# Reading an antibody interface with a BON domain-containing protein

The starting design was an antibody Fv modelled against a BON domain-containing protein from a Planctomycetaceae bacterium, lying across the target's strands and the neighboring helices and loops.

Target sequence: MMTTNLLNGADRMLRIDPEHAAAELMQKSVSRLLMNCVDVCVQNNEVWLTGRVPSYHDKQLAQESIRSLAGSRRIRNLVAVEPGLVH

Starting design: VH: QVQLVQSGAEVKKPGASVKVSCKASGYNVIEDLFHWVRQAPGQGLEYMGWIYMKDGIINYAQKFQGRVTMTRDTSISTVYMEVRRLRSDDTAVYYCATVRRGRVVWGQGTLVTVSS VL: DIVMTQSPSSLSASVGDRVTITCRASQNISKKLHWYQHEPGKAPKLLIYAADKLQGGVTSRFSGSGSGTDFTLTISTLQPEDFATYYCLQYYGLIHTFGGGTKVDIK

Backbone model:
């Protein structure tokens, strides 16, 4: 006779890493606007933006595209501005 | 033309420290991330960490936490990487790198030899 | 740190062969993986970025595939200049990680 609680266990119910899910949503949001120019990393309750864009407008756009999705996470915008960059 | 020039080869004894410099020229690097990578003889590439030139934010690979210090001097466009308490298995070529216009720019490498 | 397990560690092949190299990540990294070619004495050369996108100036004999944890680099028709060591690199985490490398030697 076996306890059914172990077979129903929480380890079979775990599917989604919340940080991974948040990172995917934010990456999609920024990529919709800036394609492959910006990468999103979510780690230690922070959002890190890296990459290269041609203007400060684009750098700010990257941050705004993920702001509402970041929640309480601190946003670290390390995107470089390289005037003359073209894609 | 973008170029990363590293300091010259070093020979050290176990327990000593080494500090490798990486100077950028040909462009303004204030918003660049500088990565450090090493390769021991006969081994693969090993990522060490990165430093953000602008404000000195740093992240180290777990293996190097506590033994490696990265610093920068924005006035001369230079980043530094120091390894303390050197062991023989720290013998490697050390590279700095940054990303520009969709490509990676590498320094020429610095051989550090640790031998008794 | 995310561990990248690359296989094989080495292989021997002839000009004209199809070569397949794999990397497995210790967690889901989406498509945040690059493939590099490295020859001794030279800087690593980016071949494939974001798992499956061919870098400008790189021959279409190279292709990449995969998402999540399993990734593959394929060389469709091996050429003399392709004998080198290949590395995957994940950039999903704040700290990047190389695979152990695959040395491709002439048979």

Numbering runs sequentially along each chain. All structures and binding outcomes here were computed, and none was measured.

Heavy-chain W50, Y52 and I57 covered a hydrophobic patch formed by target W48 and L78, while heavy-chain D32 made a salt bridge with target R52. The light chain reached from the helix carrying target H20, E24 and Q27 to the strand carrying target D39 through Q43.

## 1. Heavy-chain L33->N + light-chain K53->S + light-chain L94->V

This mutant ranked far lower than the start. Heavy-chain 33 traded packing against target T50 for a hydrogen bond to the target L78 backbone, and light-chain 53 lost a marginal contact with target N36. The valine kept the leucine's contacts with target C41, Q43 and W48. Lost nonpolar packing may have mattered, but no substitution was isolated.

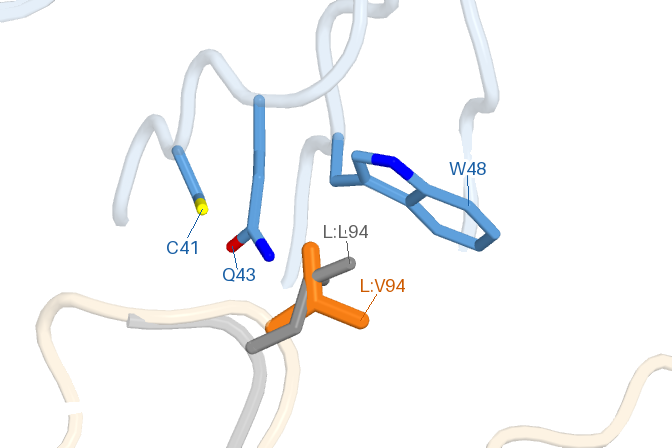
Light-chain L94->V beside target C41, Q43 and W48, with the old side chain gray, the new one orange and target residues blue. Throughout, dashed lines are the polar contacts of just the one model drawn; the text counts only contacts that most of the models share.

## 2. Light-chain K32->R

The prediction put this mutant far behind the start. The CDR-L1 lysine had bridged helix and strand, hydrogen-bonding to target Q27 and the V40 backbone and forming a salt bridge with target D39. Arginine kept the hydrogen bonds but lost the salt bridge and the packing against Q27. Its broad, flat tip probably fitted less well than lysine's compact amine.

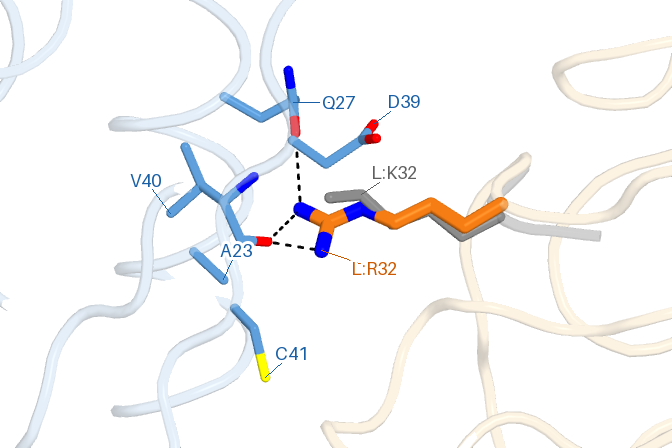
Light-chain K32->R among target Q27, D39 and V40.

## 3. Light-chain Y92->N + light-chain G93->A + light-chain L94->F

These CDR-L3 substitutions were strongly disfavored by the calculation. Light-chain Y92 had packed against and hydrogen-bonded to target H20, while light-chain G93 and L94 lay along the target strand. The mutant could not be placed reliably, so its contacts offered no explanation.

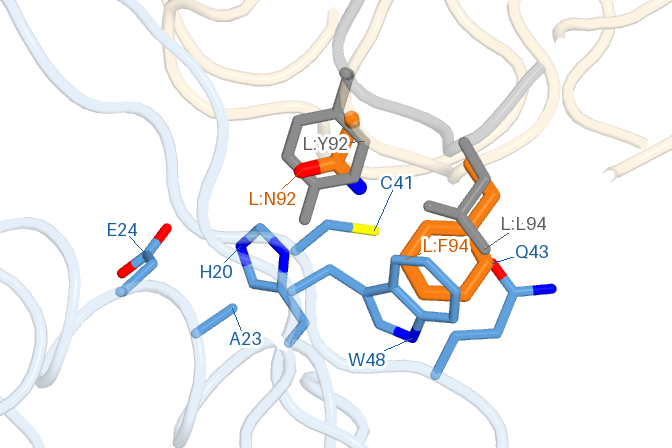
Light-chain L94->F and Y92->N near target H20, C41, Q43 and W48.

## 4. Heavy-chain R100->W + light-chain K53->Y + light-chain Y91->H

This mutant was predicted to bind more weakly than the start. Heavy-chain R100 had packed against target R52 despite their like charges, whereas tryptophan only grazed target R52 and E82. Light-chain 53 lost its faint contact, and light-chain 91 exchanged packing on target D39 for a hydrogen bond. Reduced packing may have outweighed the relief of repulsion.

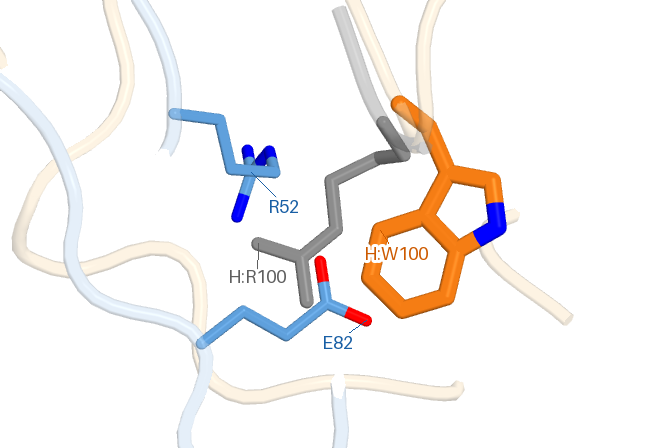
Heavy-chain R100->W beside target R52 and E82.

## 5. Heavy-chain G56->D

The mutant ranked higher than the start and became the running best. Neither glycine nor aspartate at this CDR-H2 position touched the target consistently, so contacts did not explain the gain. An effect on loop shape or overall charge was possible.

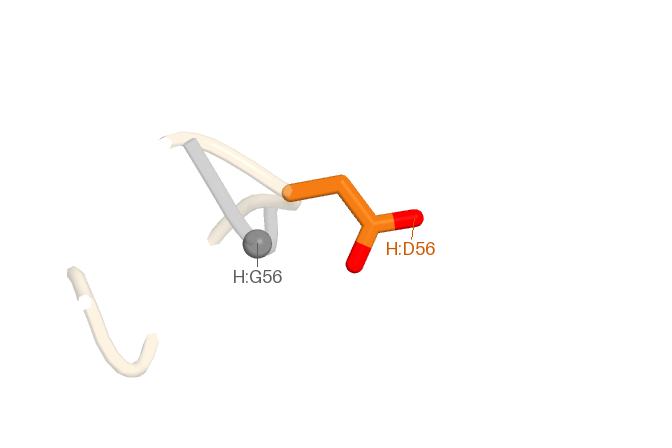
Heavy-chain G56->D, with no target residue close enough to draw.

## 6. Light-chain K32->R

On the new background, this substitution ranked worse than the running best. Arginine retained target Q27 and the D39 salt bridge but lost the hydrogen bond to the target V40 backbone. Again, it reproduced only part of lysine's network.

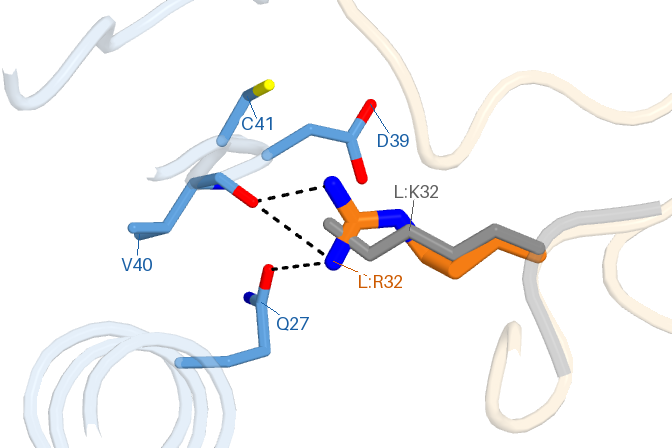
Light-chain K32->R beside target Q27, D39, V40 and C41.

## 7. Light-chain L94->K

This mutant was predicted to bind much more weakly than the running best. Leucine had nestled against target C41, Q43 and W48, with its backbone hydrogen-bonded to Q43. No dependable binding arrangement emerged for lysine, although placing a charge on this largely nonpolar surface was a plausible cost.

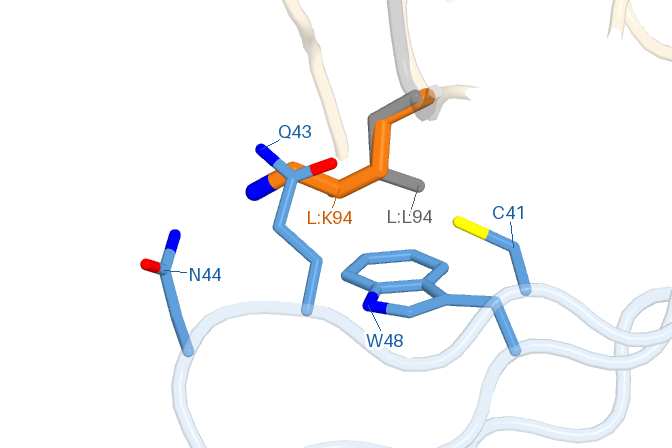
Light-chain L94->K laid onto the earlier design's pose, near target C41, Q43 and W48.

## 8. Heavy-chain V99->I + heavy-chain R100->Q + light-chain G93->S

The combination came out ahead in the prediction and became the running best, retaining heavy-chain G56->D. Heavy-chain R100 had by then formed a salt bridge with target E82 while still pressing against the positive target R52. Glutamine gave up both, only brushing target G51 and R52. Heavy-chain 99 lost a slight contact with target R52, light-chain 93 still skimmed target C41 and Q43, and light-chain K53 gained packing on target N36.

Reduced repulsion may have helped, but the tryptophan mutant had also removed that charge and ranked lower. No single substitution could be credited.

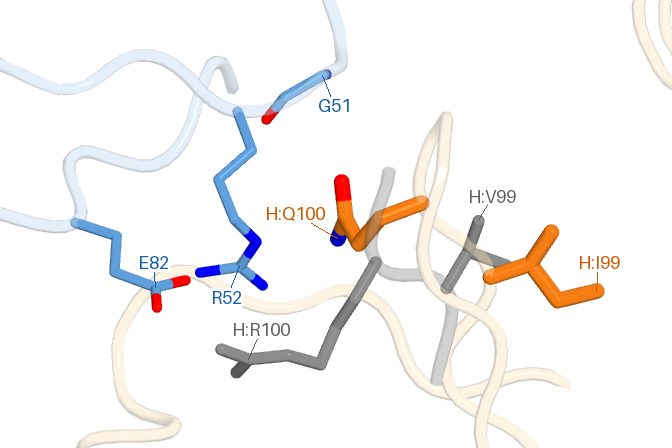
Heavy-chain R100->Q and V99->I near target G51, R52 and E82.

## 9. Heavy-chain Y52->R + heavy-chain R101->Q + light-chain K32->R

This mutant ranked far below the running best. The arginine at heavy-chain 52 still packed on target L78 but brought positive charge near target K59, and the salt bridge from heavy-chain E31 to K59 disappeared. Heavy-chain 101 lost its hold on target N36 and C37. Light-chain 32 lost target D39 and V40, making it a likely contributor given its earlier results.

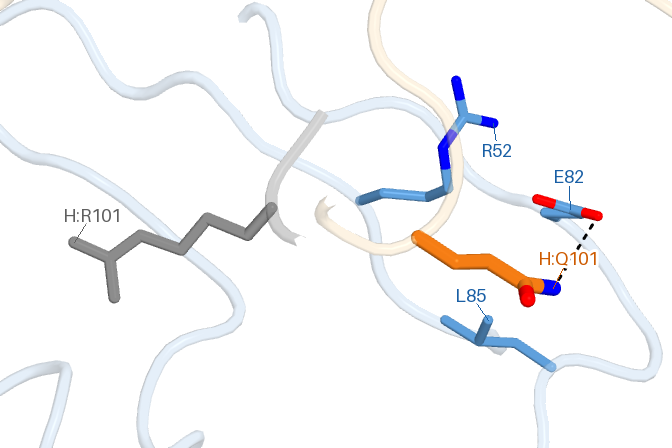
Heavy-chain R101->Q near target R52, E82 and L85, with the old binder laid onto the new pose.

## 10. Heavy-chain L33->H + heavy-chain R101->K + light-chain Y92->R

The calculation disfavored this mutant relative to the running best. Histidine preserved packing on target T50, but the lysine left target N36 and C37 and merely grazed target R52. Light-chain 92 abandoned target H20 for a salt bridge with target D17. That new ion pair apparently did not offset the combined losses.

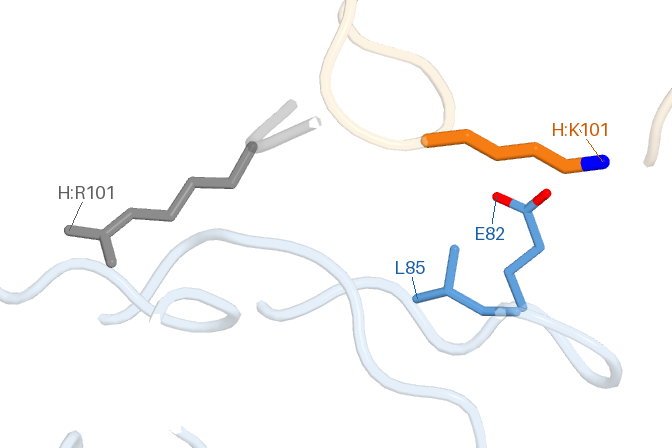
Heavy-chain R101->K near target E82 and L85, with the old binder laid onto the new pose.

## 11. Heavy-chain Y27->F + heavy-chain R103->T + light-chain Y91->D

The prediction placed this mutant far behind the running best. Light-chain 91 had packed on target D39 and now set another negative charge beside it. Heavy-chain 103 lost its salt bridge with target E82, along with its unfavorable proximity to target R52, and heavy-chain 27 lost a light touch on R52. Both the acid pairing and the lost bridge were plausible causes.

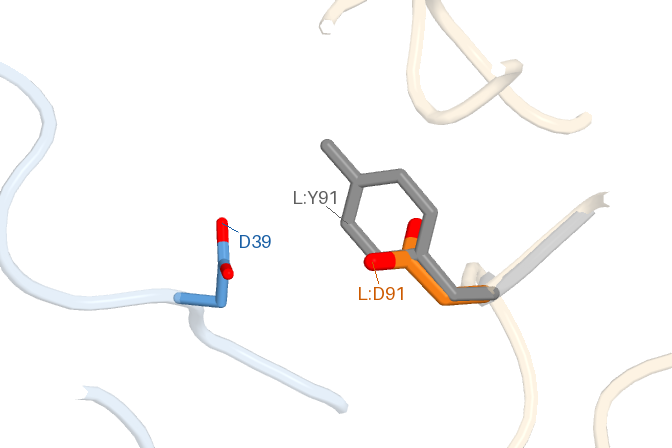
Light-chain Y91->D beside target D39.

## 12. Light-chain K32->R

Once more, this substitution ranked lower than the running best. Arginine held target Q27 and the V40 backbone but lost the D39 salt bridge, and light-chain K53 came away from target N36. In no mutant had arginine engaged D39 and V40 together, suggesting that geometry mattered beyond charge.

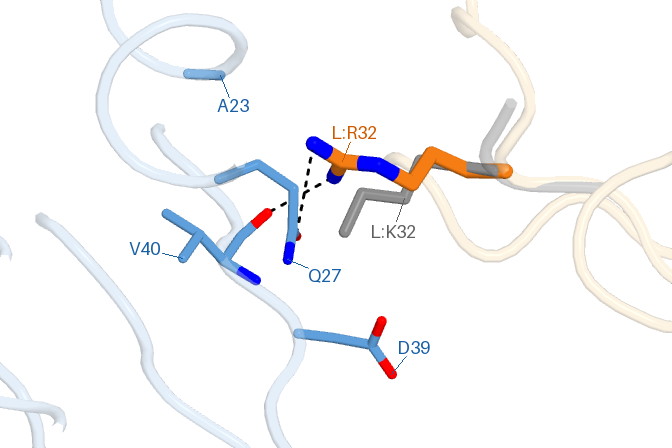
Light-chain K32->R among target A23, Q27, D39 and V40.

## 13. Heavy-chain R101->L

This mutant ranked about level with the running best, which was kept. The CDR-H3 arginine had hydrogen-bonded to the target N36 backbone and packed on N36 and C37. Leucine packed on target C37 and D39 instead, suggesting that the hydrogen bond was dispensable.

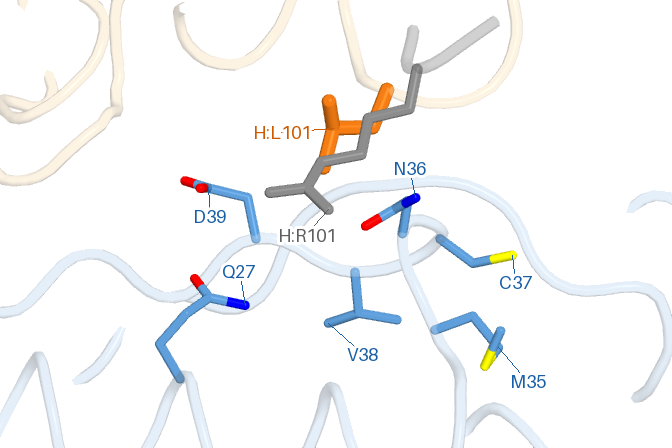
Heavy-chain R101->L near target N36, C37 and D39.

## 14. Heavy-chain R101->Q

Predicted binding was essentially unchanged, and the running best stayed. Glutamine made only glancing contacts with target N36, C37, G51 and R52, so arginine's closer contacts seemed to contribute little. This substitution alone was therefore unlikely to explain mutant 9's large drop.

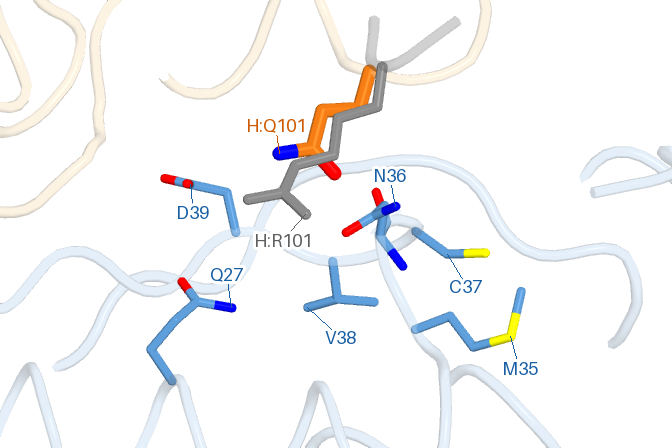
Heavy-chain R101->Q near target N36, C37 and D39.

## 15. Light-chain N28->A

The calculation rated this mutant about the same as the running best, and it was not adopted. Alanine lost the hydrogen bond to target H20 but kept the packing, while heavy-chain I57 gained contact with target L78. The hydrogen bond appeared to add little.

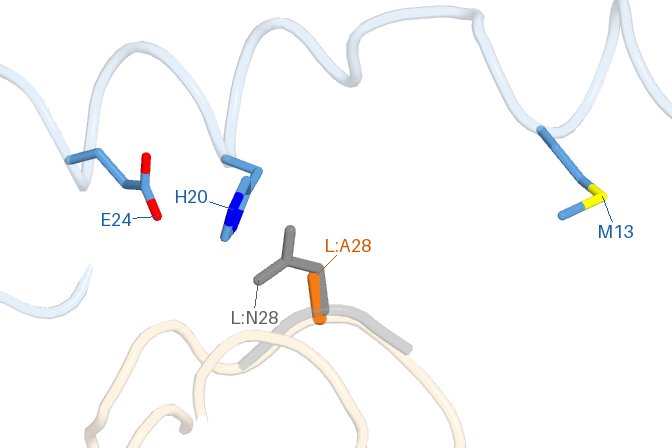
Light-chain N28->A near target M13, H20 and E24.

## The resulting design

Mutant 8 was the overall best, ranking above the start with a confidently predicted interface. It carried heavy-chain G56->D + heavy-chain V99->I + heavy-chain R100->Q + light-chain G93->S.

Final design: VH: QVQLVQSGAEVKKPGASVKVSCKASGYNVIEDLFHWVRQAPGQGLEYMGWIYMKDDIINYAQKFQGRVTMTRDTSISTVYMEVRRLRSDDTAVYYCATIQRGRVVWGQGTLVTVSS VL: DIVMTQSPSSLSASVGDRVTITCRASQNISKKLHWYQHEPGKAPKLLIYAADKLQGGVTSRFSGSGSGTDFTLTISTLQPEDFATYYCLQYYSLIHTFGGGTKVDIK

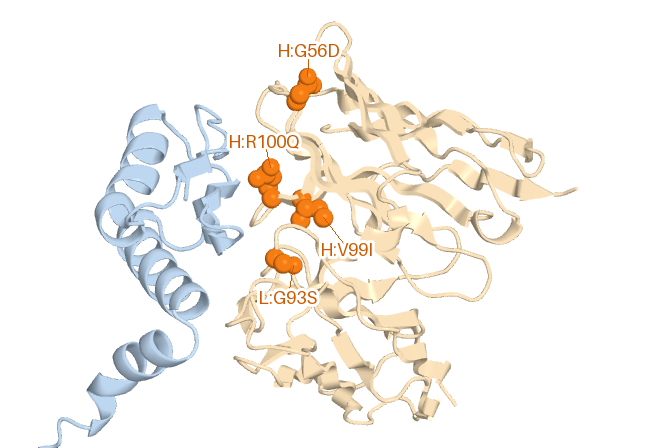
The whole final complex, with the target pale blue, the binder pale orange and side chains that differ from the start as orange spheres.

## What the predictions favored against this target

The clearest preferences were for lysine at light-chain 32, linking target Q27, D39 and V40, and leucine at light-chain 94, against target C41, Q43 and W48. Arginine at the former and lysine at the latter were each disfavored alone.

Evidence from combined substitutions less firmly favored keeping tyrosines at light-chain 91 and 92, leucine at heavy-chain 33, tyrosine at heavy-chain 52 and arginine at heavy-chain 103. It also cautioned against adding an acid beside target D39 or a base near target K59. Heavy-chain W50 and I57 on the hydrophobic patch, and heavy-chain E31 and D32 opposite target K59 and R52, completed the core of the interface but were never varied.

Heavy-chain 101 and light-chain 28 tolerated change. The predicted gains came from the margins, with aspartate at heavy-chain 56 and a combination that included a neutral glutamine near target R52, while the central packing and the light-chain K32 network stayed intact.